# Substitutions in a minibinder against biotin carboxyl carrier protein

The target is the biotin carboxyl carrier protein of acetyl-CoA carboxylase from the Klebsiella/Raoultella group.

Target sequence: MDIASIEKLIALVEASGIGELEIAEGASSVRISRAISSPTAVGSSAVSAAVVQPQLDIPIQAAQARAIASDPATEHIMSSPMVGTFYLSPGPGAAPFVAVGQQVNIGDTLCIVEAMKMMNQISAENSGIVKAILATDGQPVEFDQPLIVIE

Starting binder: HHHYSRAERRFIERTYRVLADLFELSLAHHLREMEEKRRRGEISGREAERELEEFKEEFLDYFELMERPLFRRIREMRQ

Predicted structure:
């Protein structure tokens, strides 16, 4: 995680015309298409591994339902990391990612914020039960706006 | 230029990582659409260049939309 890389990104965005033109002009359009086609590398590395993982981590039987062990005092508010449009499901007619009362784990997809025509998945940073969903499908959301409460 | 605490740096870094990922994915998607349209004869090379310029302007506008609340949040963290 590199602050210098962040400063480069800011400078690149400010000089966006120059950076993009270099990519489009230097026959790099072919190479950039192949770097963007790094779906070849991404597709081969990402797809197989995600599906093959066994569901051995469903310790429902090992789950000791100790209501006493619950910590009701800690709430975590998942805020939007970006400006965009809120969605609870991956598409029209699809089931929502989560519902109030649902147990979630770190890394579970909670919602989508659409920005720049990309559906950006927002993942849980905490484990817990969804206490509340503070936005609705198609709602514009602001940077740092509360979206989902996990307790 | 400003001094940033560790918490402020993490927040800035997380925010700009989101922006970087969005830019990369959005650009790749846009380029693929344009390549398909050119292959089908639906747009010319000049039209593709124009759409790329429009994409850059849209992303710069979005970046500016994100930048103001980011630094407002940083100021709030300092209080």
């Amino acid at each position: 995680m590199d602050i210098a890389s962040i400063e480069k990104l800011i400078a690149l965005v400010e000089a966006s015309g120059i950076g993009e033109l270099e990519i489009a002009e230097g026959a790099s359009s072919v190479r950039i298409s192949r770097a963007i086609s790094s779906p070849t590398a991404v597709g081969s590395s990402a797809v197989s591994a995600a599906v093959v993982q066994p569901q051995l981590d469903i310790p429902i039987q090992a789950a000791q339902a100790r209501a006493i062990a619950s910590d009701p005092a800690t709430e975590h508010i998942m805020s939007s990391p970006m400006v965009g449009t809120f969605y609870l499901s991956p598409g029209p007619g699809a089931a929502p990612f989560v519902a109030v009362g649902q147990q979630v784990n770190i890394g579970d997809t909670l919602c989508i914020v659409e920005a720049m025509k990309m559906m950006n998945q927002i993942s849980a940073e905490n484990s817990g039960i969804v206490k509340a969903i503070l936005a609705t499908d198609g709602q514009p959301v602001e940077f740092d706006q509360p979206l989902i409460v996990i307790e | 230029h400003h001094h940033y605490s560790r918490a402020e740096r993490r927040f800035i870094e997380r925010t700009y990582r989101v922006l970087a990922d969005l830019f990369e994915l959005s650009l790749a998607h846009h380029l693929r659409e344009m390549e398909e349209k050119r292959r089908r004869g639906e747009i010319s090379g000049r039209e593709a260049e124009r759409e790329l310029e429009e994409f850059k302007e849209e992303f710069l506008d979005y970046f500016e939309l994100m930048e103001r609340p980011l630094f407002r949040r940083i100021r709030e963290m300092r209080q």

All structures and binding changes here are computer predictions, not laboratory measurements.

1. We begin with two substitutions in the binder's second helix: K to L at position 56 and L to M at position 70. K56 hydrogen-bonds to the backbone of target G17, and L70 rests against target F143. Predicted affinity decreases sharply. The mutant has no reliable placement on the target, and either substitution could be responsible.

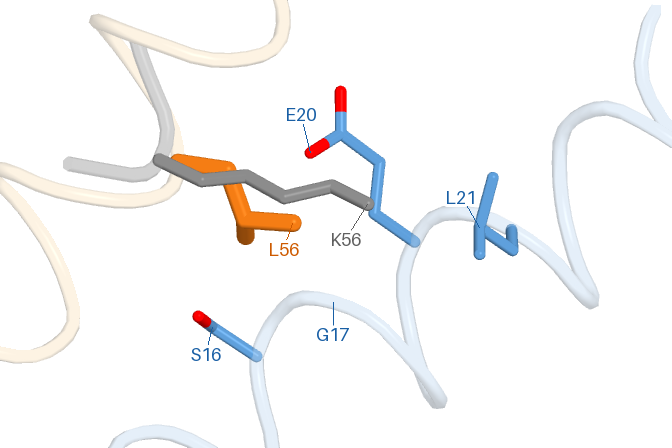
K to L at position 56 near target G17, with the old side chain gray, the new one orange and target residues blue. The close-ups each come from a single predicted structure, whose polar contacts are dashed; some don't hold up in repeat predictions, and the text doesn't count them.

2. Back on the starting design, we change K to S at position 56 and E to L at position 58, replacing residues that touch target G17 and M116, respectively. The pair is computed to be strongly unfavorable. No clear binding mode emerges, and we cannot separate the two effects.

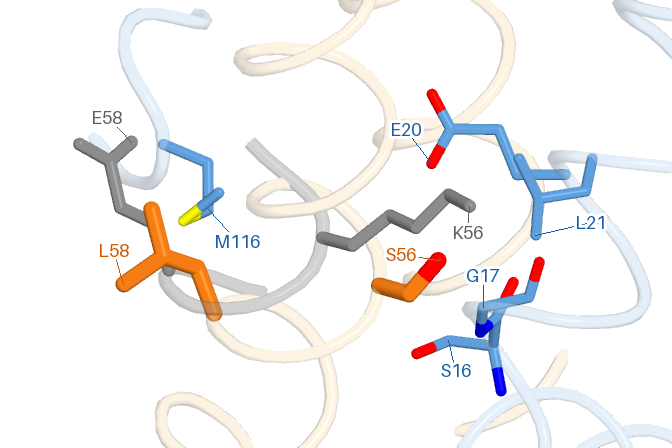
K to S at position 56 and E to L at position 58, with target G17 and M116.

3. Now we take L to M at position 70 alone, at the contact with target F143. Predicted affinity again falls steeply, and the binder's placement is uncertain. Flexible methionine may fit that ring less well than branched leucine, which alone could account for the first mutant's result.

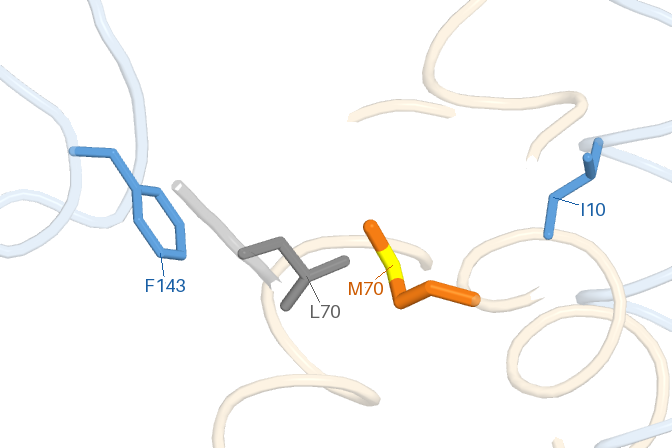
L to M at position 70, with target I10 and F143.

4. In the first helix, we change R to V at position 17 and L to T at position 22. R17 has no lasting partner, while L22 nestles among target A115, M116 and M118. Predicted affinity decreases. There is no dependable structure to inspect, but a small polar threonine plausibly suits that greasy patch poorly.

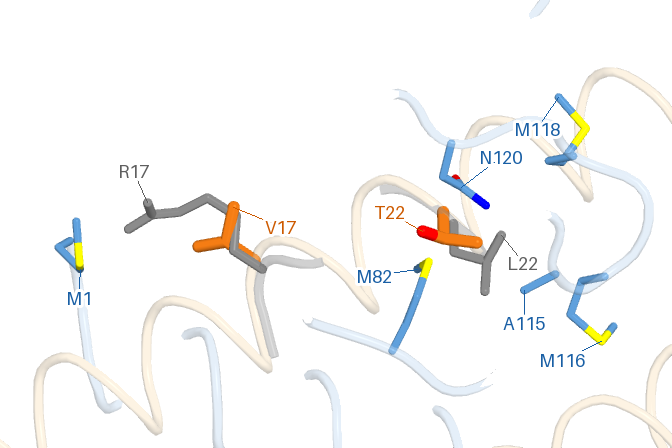
R to V at position 17 and L to T at position 22, with target M1, A115, M116 and M118.

5. Next come E to N at position 35, which makes no steady contact, and E to W at position 58, which lies against target M116. This mutant is computed to be unfavorable, so the starting design remains the current lead. Its placement is too uncertain for contacts to explain why.

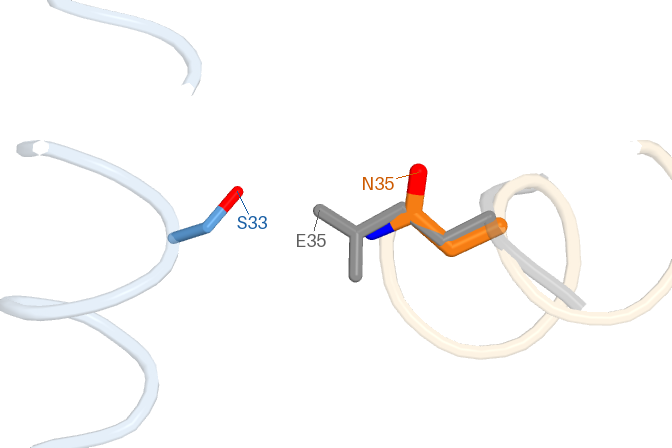
E to N at position 35, with target S33.

6. We change F to M at position 11 and L to K at position 25, where the old side chains touch target F143 and M118, respectively. Predicted affinity increases greatly, and this mutant becomes the current lead. The binder sits differently, although both new residues keep the same partners. Their flexible chains may permit a better overall fit, but neither can be credited alone.

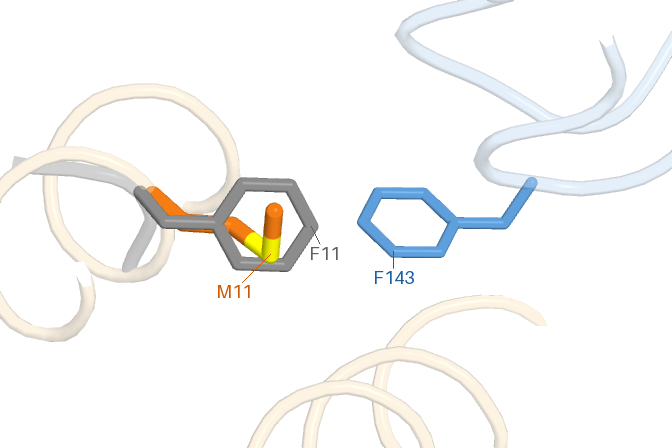
F to M at position 11, beside target F143.

7. On this background we revisit L to M at position 70, where leucine still meets target F143. The substitution is computed to be highly unfavorable, leaving no trustworthy arrangement of the complex. The same result in two backgrounds suggests that shape matters here as well as hydrophobicity.

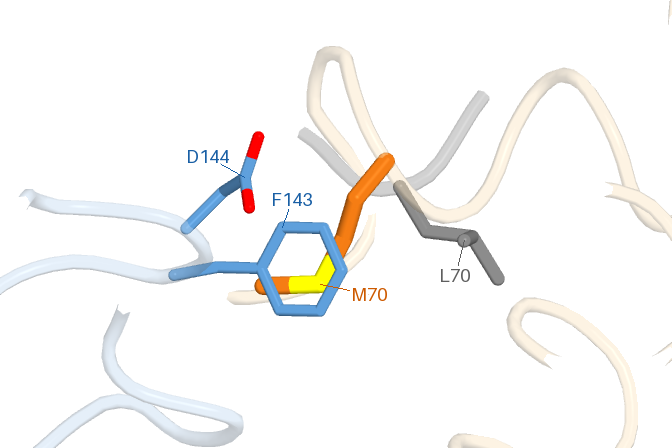
L to M at position 70, with target F143 and D144.

8. Here is L to T at position 22 by itself. In the current lead, L22 contacts target M82, A115, M116 and M118. We see a large decrease in predicted affinity. The binder is repositioned, and threonine reaches only M82 and M116 of that patch, probably being too short and polar to fill it.

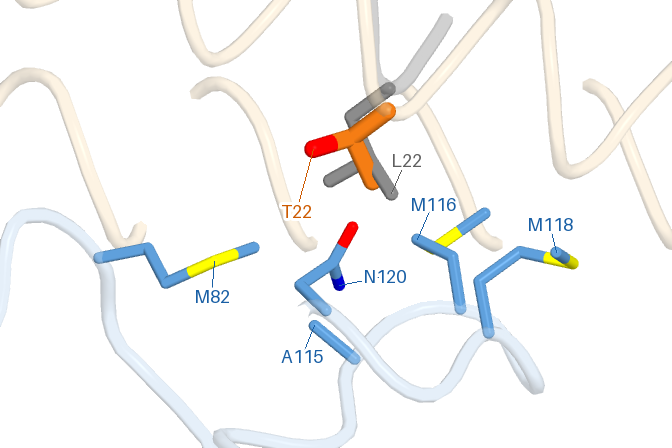
L to T at position 22, among target M82, A115, M116 and M118.

9. This mutant combines L to F at position 22, in the same methionine-rich patch, with F to R at position 71, which has no regular target contact. Predicted affinity drops heavily, and the binder cannot be placed with confidence. The ring might crowd the patch, or arginine might disturb the binder's own packing.

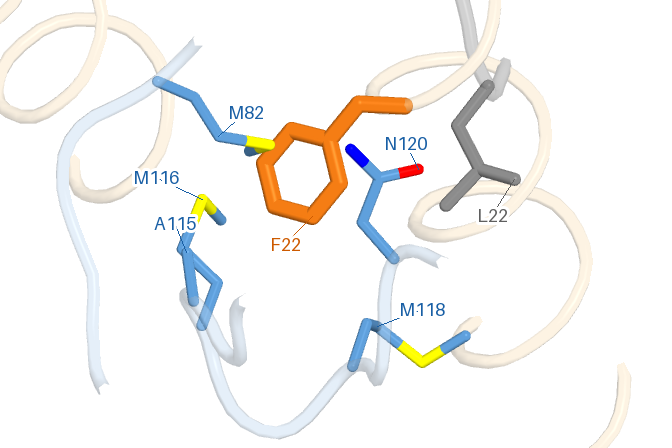
L to F at position 22, with target M82, A115, M116 and M118.

10. We pair I to L at position 12 with M to Q at position 66. I12 only grazes target V30, whereas M66 lies across target M82, V83 and F143. The result is computed to be very unfavorable, with no settled binding geometry. A polar amide among those nonpolar residues is the likelier cause, though it is not tested alone.

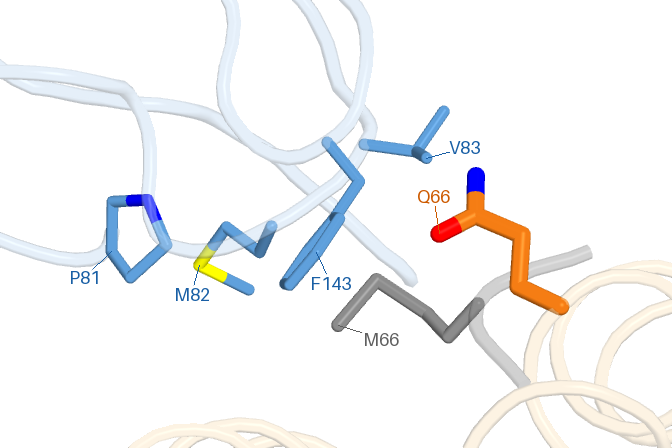
M to Q at position 66, with target P81, M82, V83 and F143.

11. With R to K at position 14, we alter the residue that forms a salt bridge to target E125. Predicted affinity is essentially unchanged, and the current lead keeps arginine. Lysine preserves the bridge as the binder shifts, so either positive side chain appears to serve.

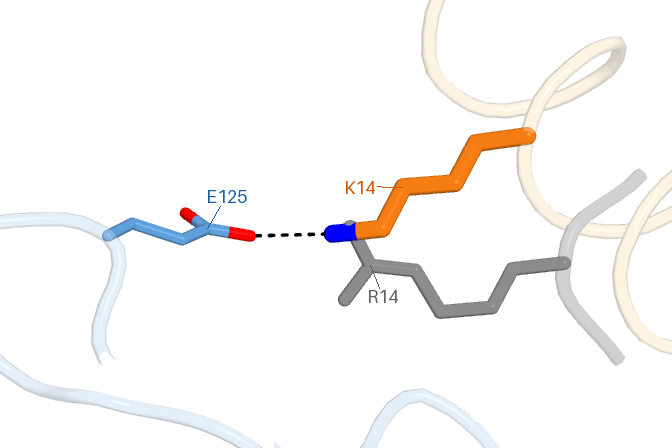
R to K at position 14, beside target E125.

12. Next is A to P at position 20, where alanine just brushes target V13. Predicted affinity decreases markedly. Proline keeps that light touch, but the binder moves: T15, S26 and E58 lose their packing against target F143, M118 and M116, respectively, although S26 gains a hydrogen bond to the M116 backbone. Proline lacks the amide hydrogen that helices rely on, so it probably distorts the first helix.

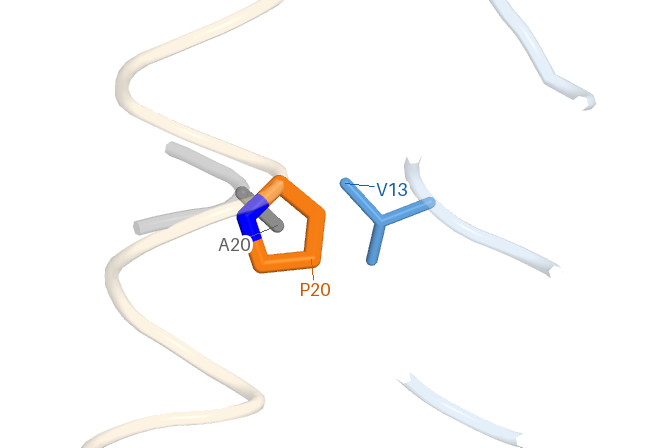
A to P at position 20, near target V13.

13. We change A to E at position 28, a site with no persistent target contact. The substitution is computed to be about neutral and is not carried forward. The binder shifts, but glutamate finds no steady partner either, which presumably explains the indifference.

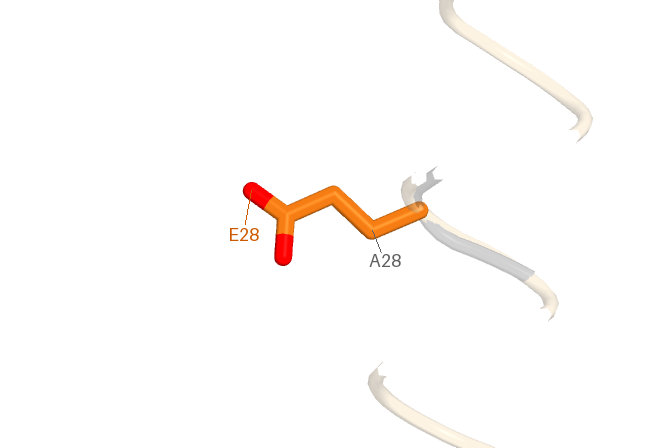
A to E at position 28, with no target residue close enough to draw.

14. We return to K to L at position 56, this time alone. In the current lead, this lysine has no stable contact with the target. Predicted affinity increases, and the mutant takes over as the current lead. Leucine meets target I23 and the binder shifts, bringing A20 against target A15, F23 against target I18, and E24 into a hydrogen bond with the backbone of target G17. Binder M11 leaves target F143. A nonpolar side chain seems to engage hydrophobic surface that lysine leaves unused.

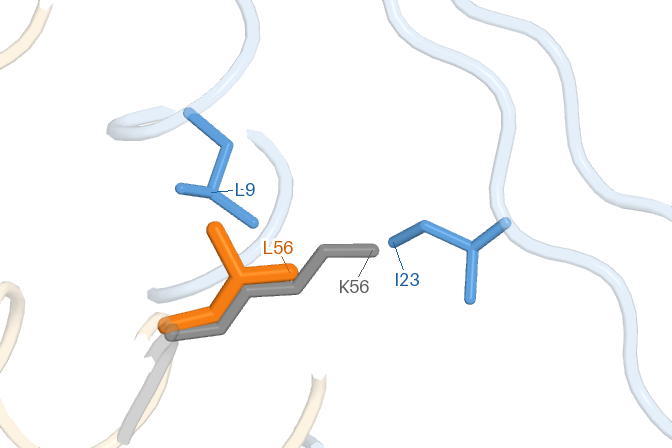
K to L at position 56, with target L9 and I23.

15. Now we isolate L to F at position 22, where leucine still contacts target M82, A115, M116 and M118. This is computed to be strongly unfavorable. Phenylalanine keeps those partners and adds target N120, but binder A20 and E24 lose hold of target A15 and G17. The larger ring apparently gains local contact by displacing the binder elsewhere.

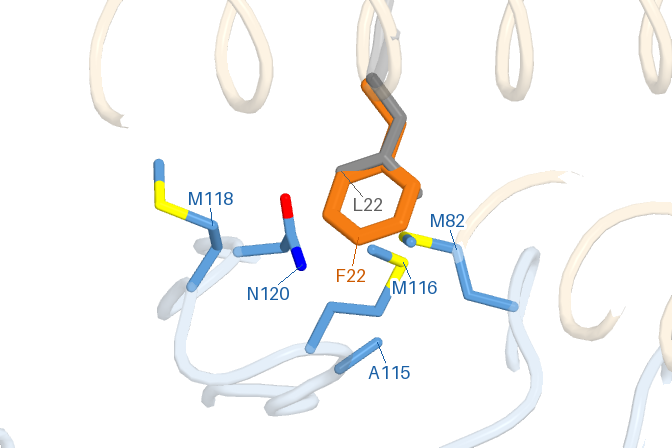
L to F at position 22, with target M82, A115, M116, M118 and N120.

16. We change F to I at position 59, whose ring spans target L12 and M116. Predicted affinity goes down. Isoleucine retains only M116, and as the binder moves, F23 and E24 lose target I18 and G17. The ring's reach probably helps tie the target's helix and loop into one binding surface.

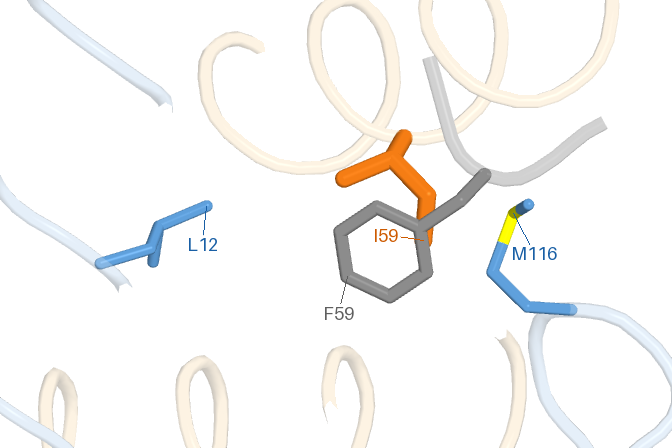
F to I at position 59, with target L12 and M116.

17. Consider P to R at position 69, where a proline in the second helix touches target F143. The substitution is computed to be favorable and joins the current lead. Arginine keeps that contact and adds a salt bridge to target E142, while binder M11 regains target F143 and binder R73 settles against target F143 and D144. Charge pairing likely helps, and removing proline may also steady the helix.

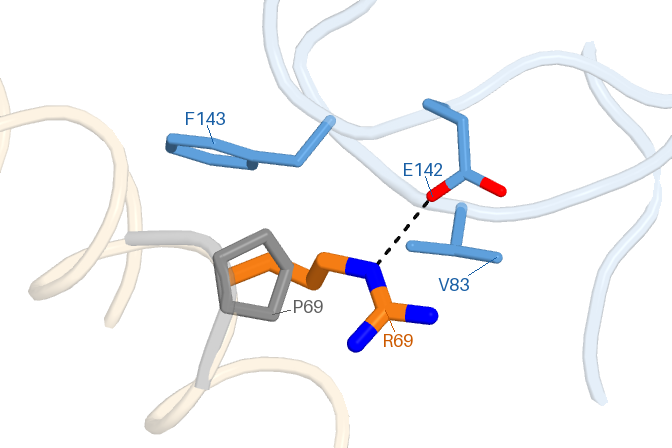
P to R at position 69, with target V83, E142 and F143.

18. We try A to G at position 20, where alanine now sits against target A15 and S16. Predicted affinity holds about level, so alanine stays. Glycine only skims those residues, while binder R14 and E24 pick up target P81 and G17, and binder E53 comes near the like-charged target E25. Either the methyl group contributes little or these changes offset its loss.

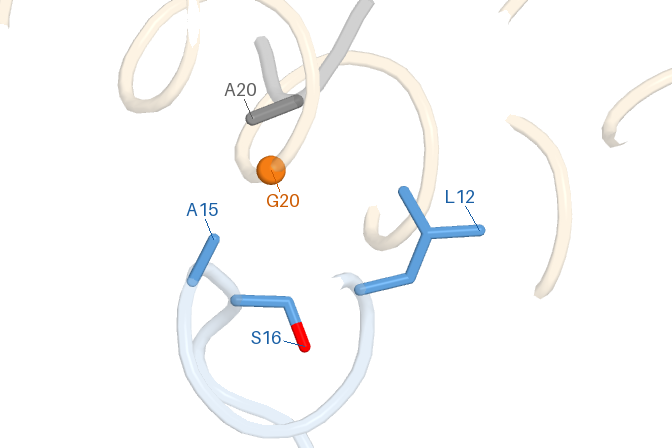
A to G at position 20, with target L12, A15 and S16.

The best design overall is mutant 17, whose predicted affinity is far above that of the start. It carries F to M at position 11, L to K at position 25, K to L at position 56 and P to R at position 69.

Final binder: HHHYSRAERRMIERTYRVLADLFEKSLAHHLREMEEKRRRGEISGREAERELEEFLEEFLDYFELMERRLFRRIREMRQ

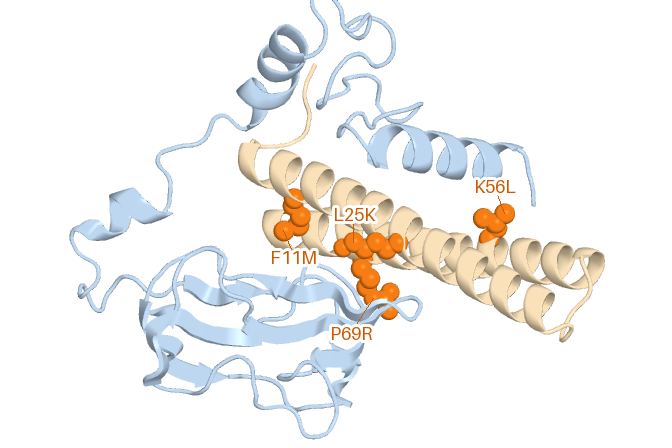
The final complex, with the target pale blue, the binder pale orange and the side chains that differ from the start as orange spheres.

So what does this target want? The predictions favor a closely fitted hydrophobic center: leucine at binder position 22 among target M82, A115, M116 and M118, phenylalanine at 59 spanning target L12 and M116, and leucine at 70 against target F143. Binder M66 and Y62 add nonpolar surface around target V83, with Y62 also hydrogen-bonding to its backbone, though neither is varied alone. Leucine is favored at 56, where it meets target M1 and L9 in the final model, and binder M11 and K25 are favored as a pair.

Around that center, the predictions favor positive side chains facing the target's acids: arginine or lysine at 14 for E125 and arginine at 69 for E142, with the unchanged binder R73 pairing with target D144. They argue against threonine or phenylalanine at 22, isoleucine at 59, methionine at 70 and proline within the helix at 20.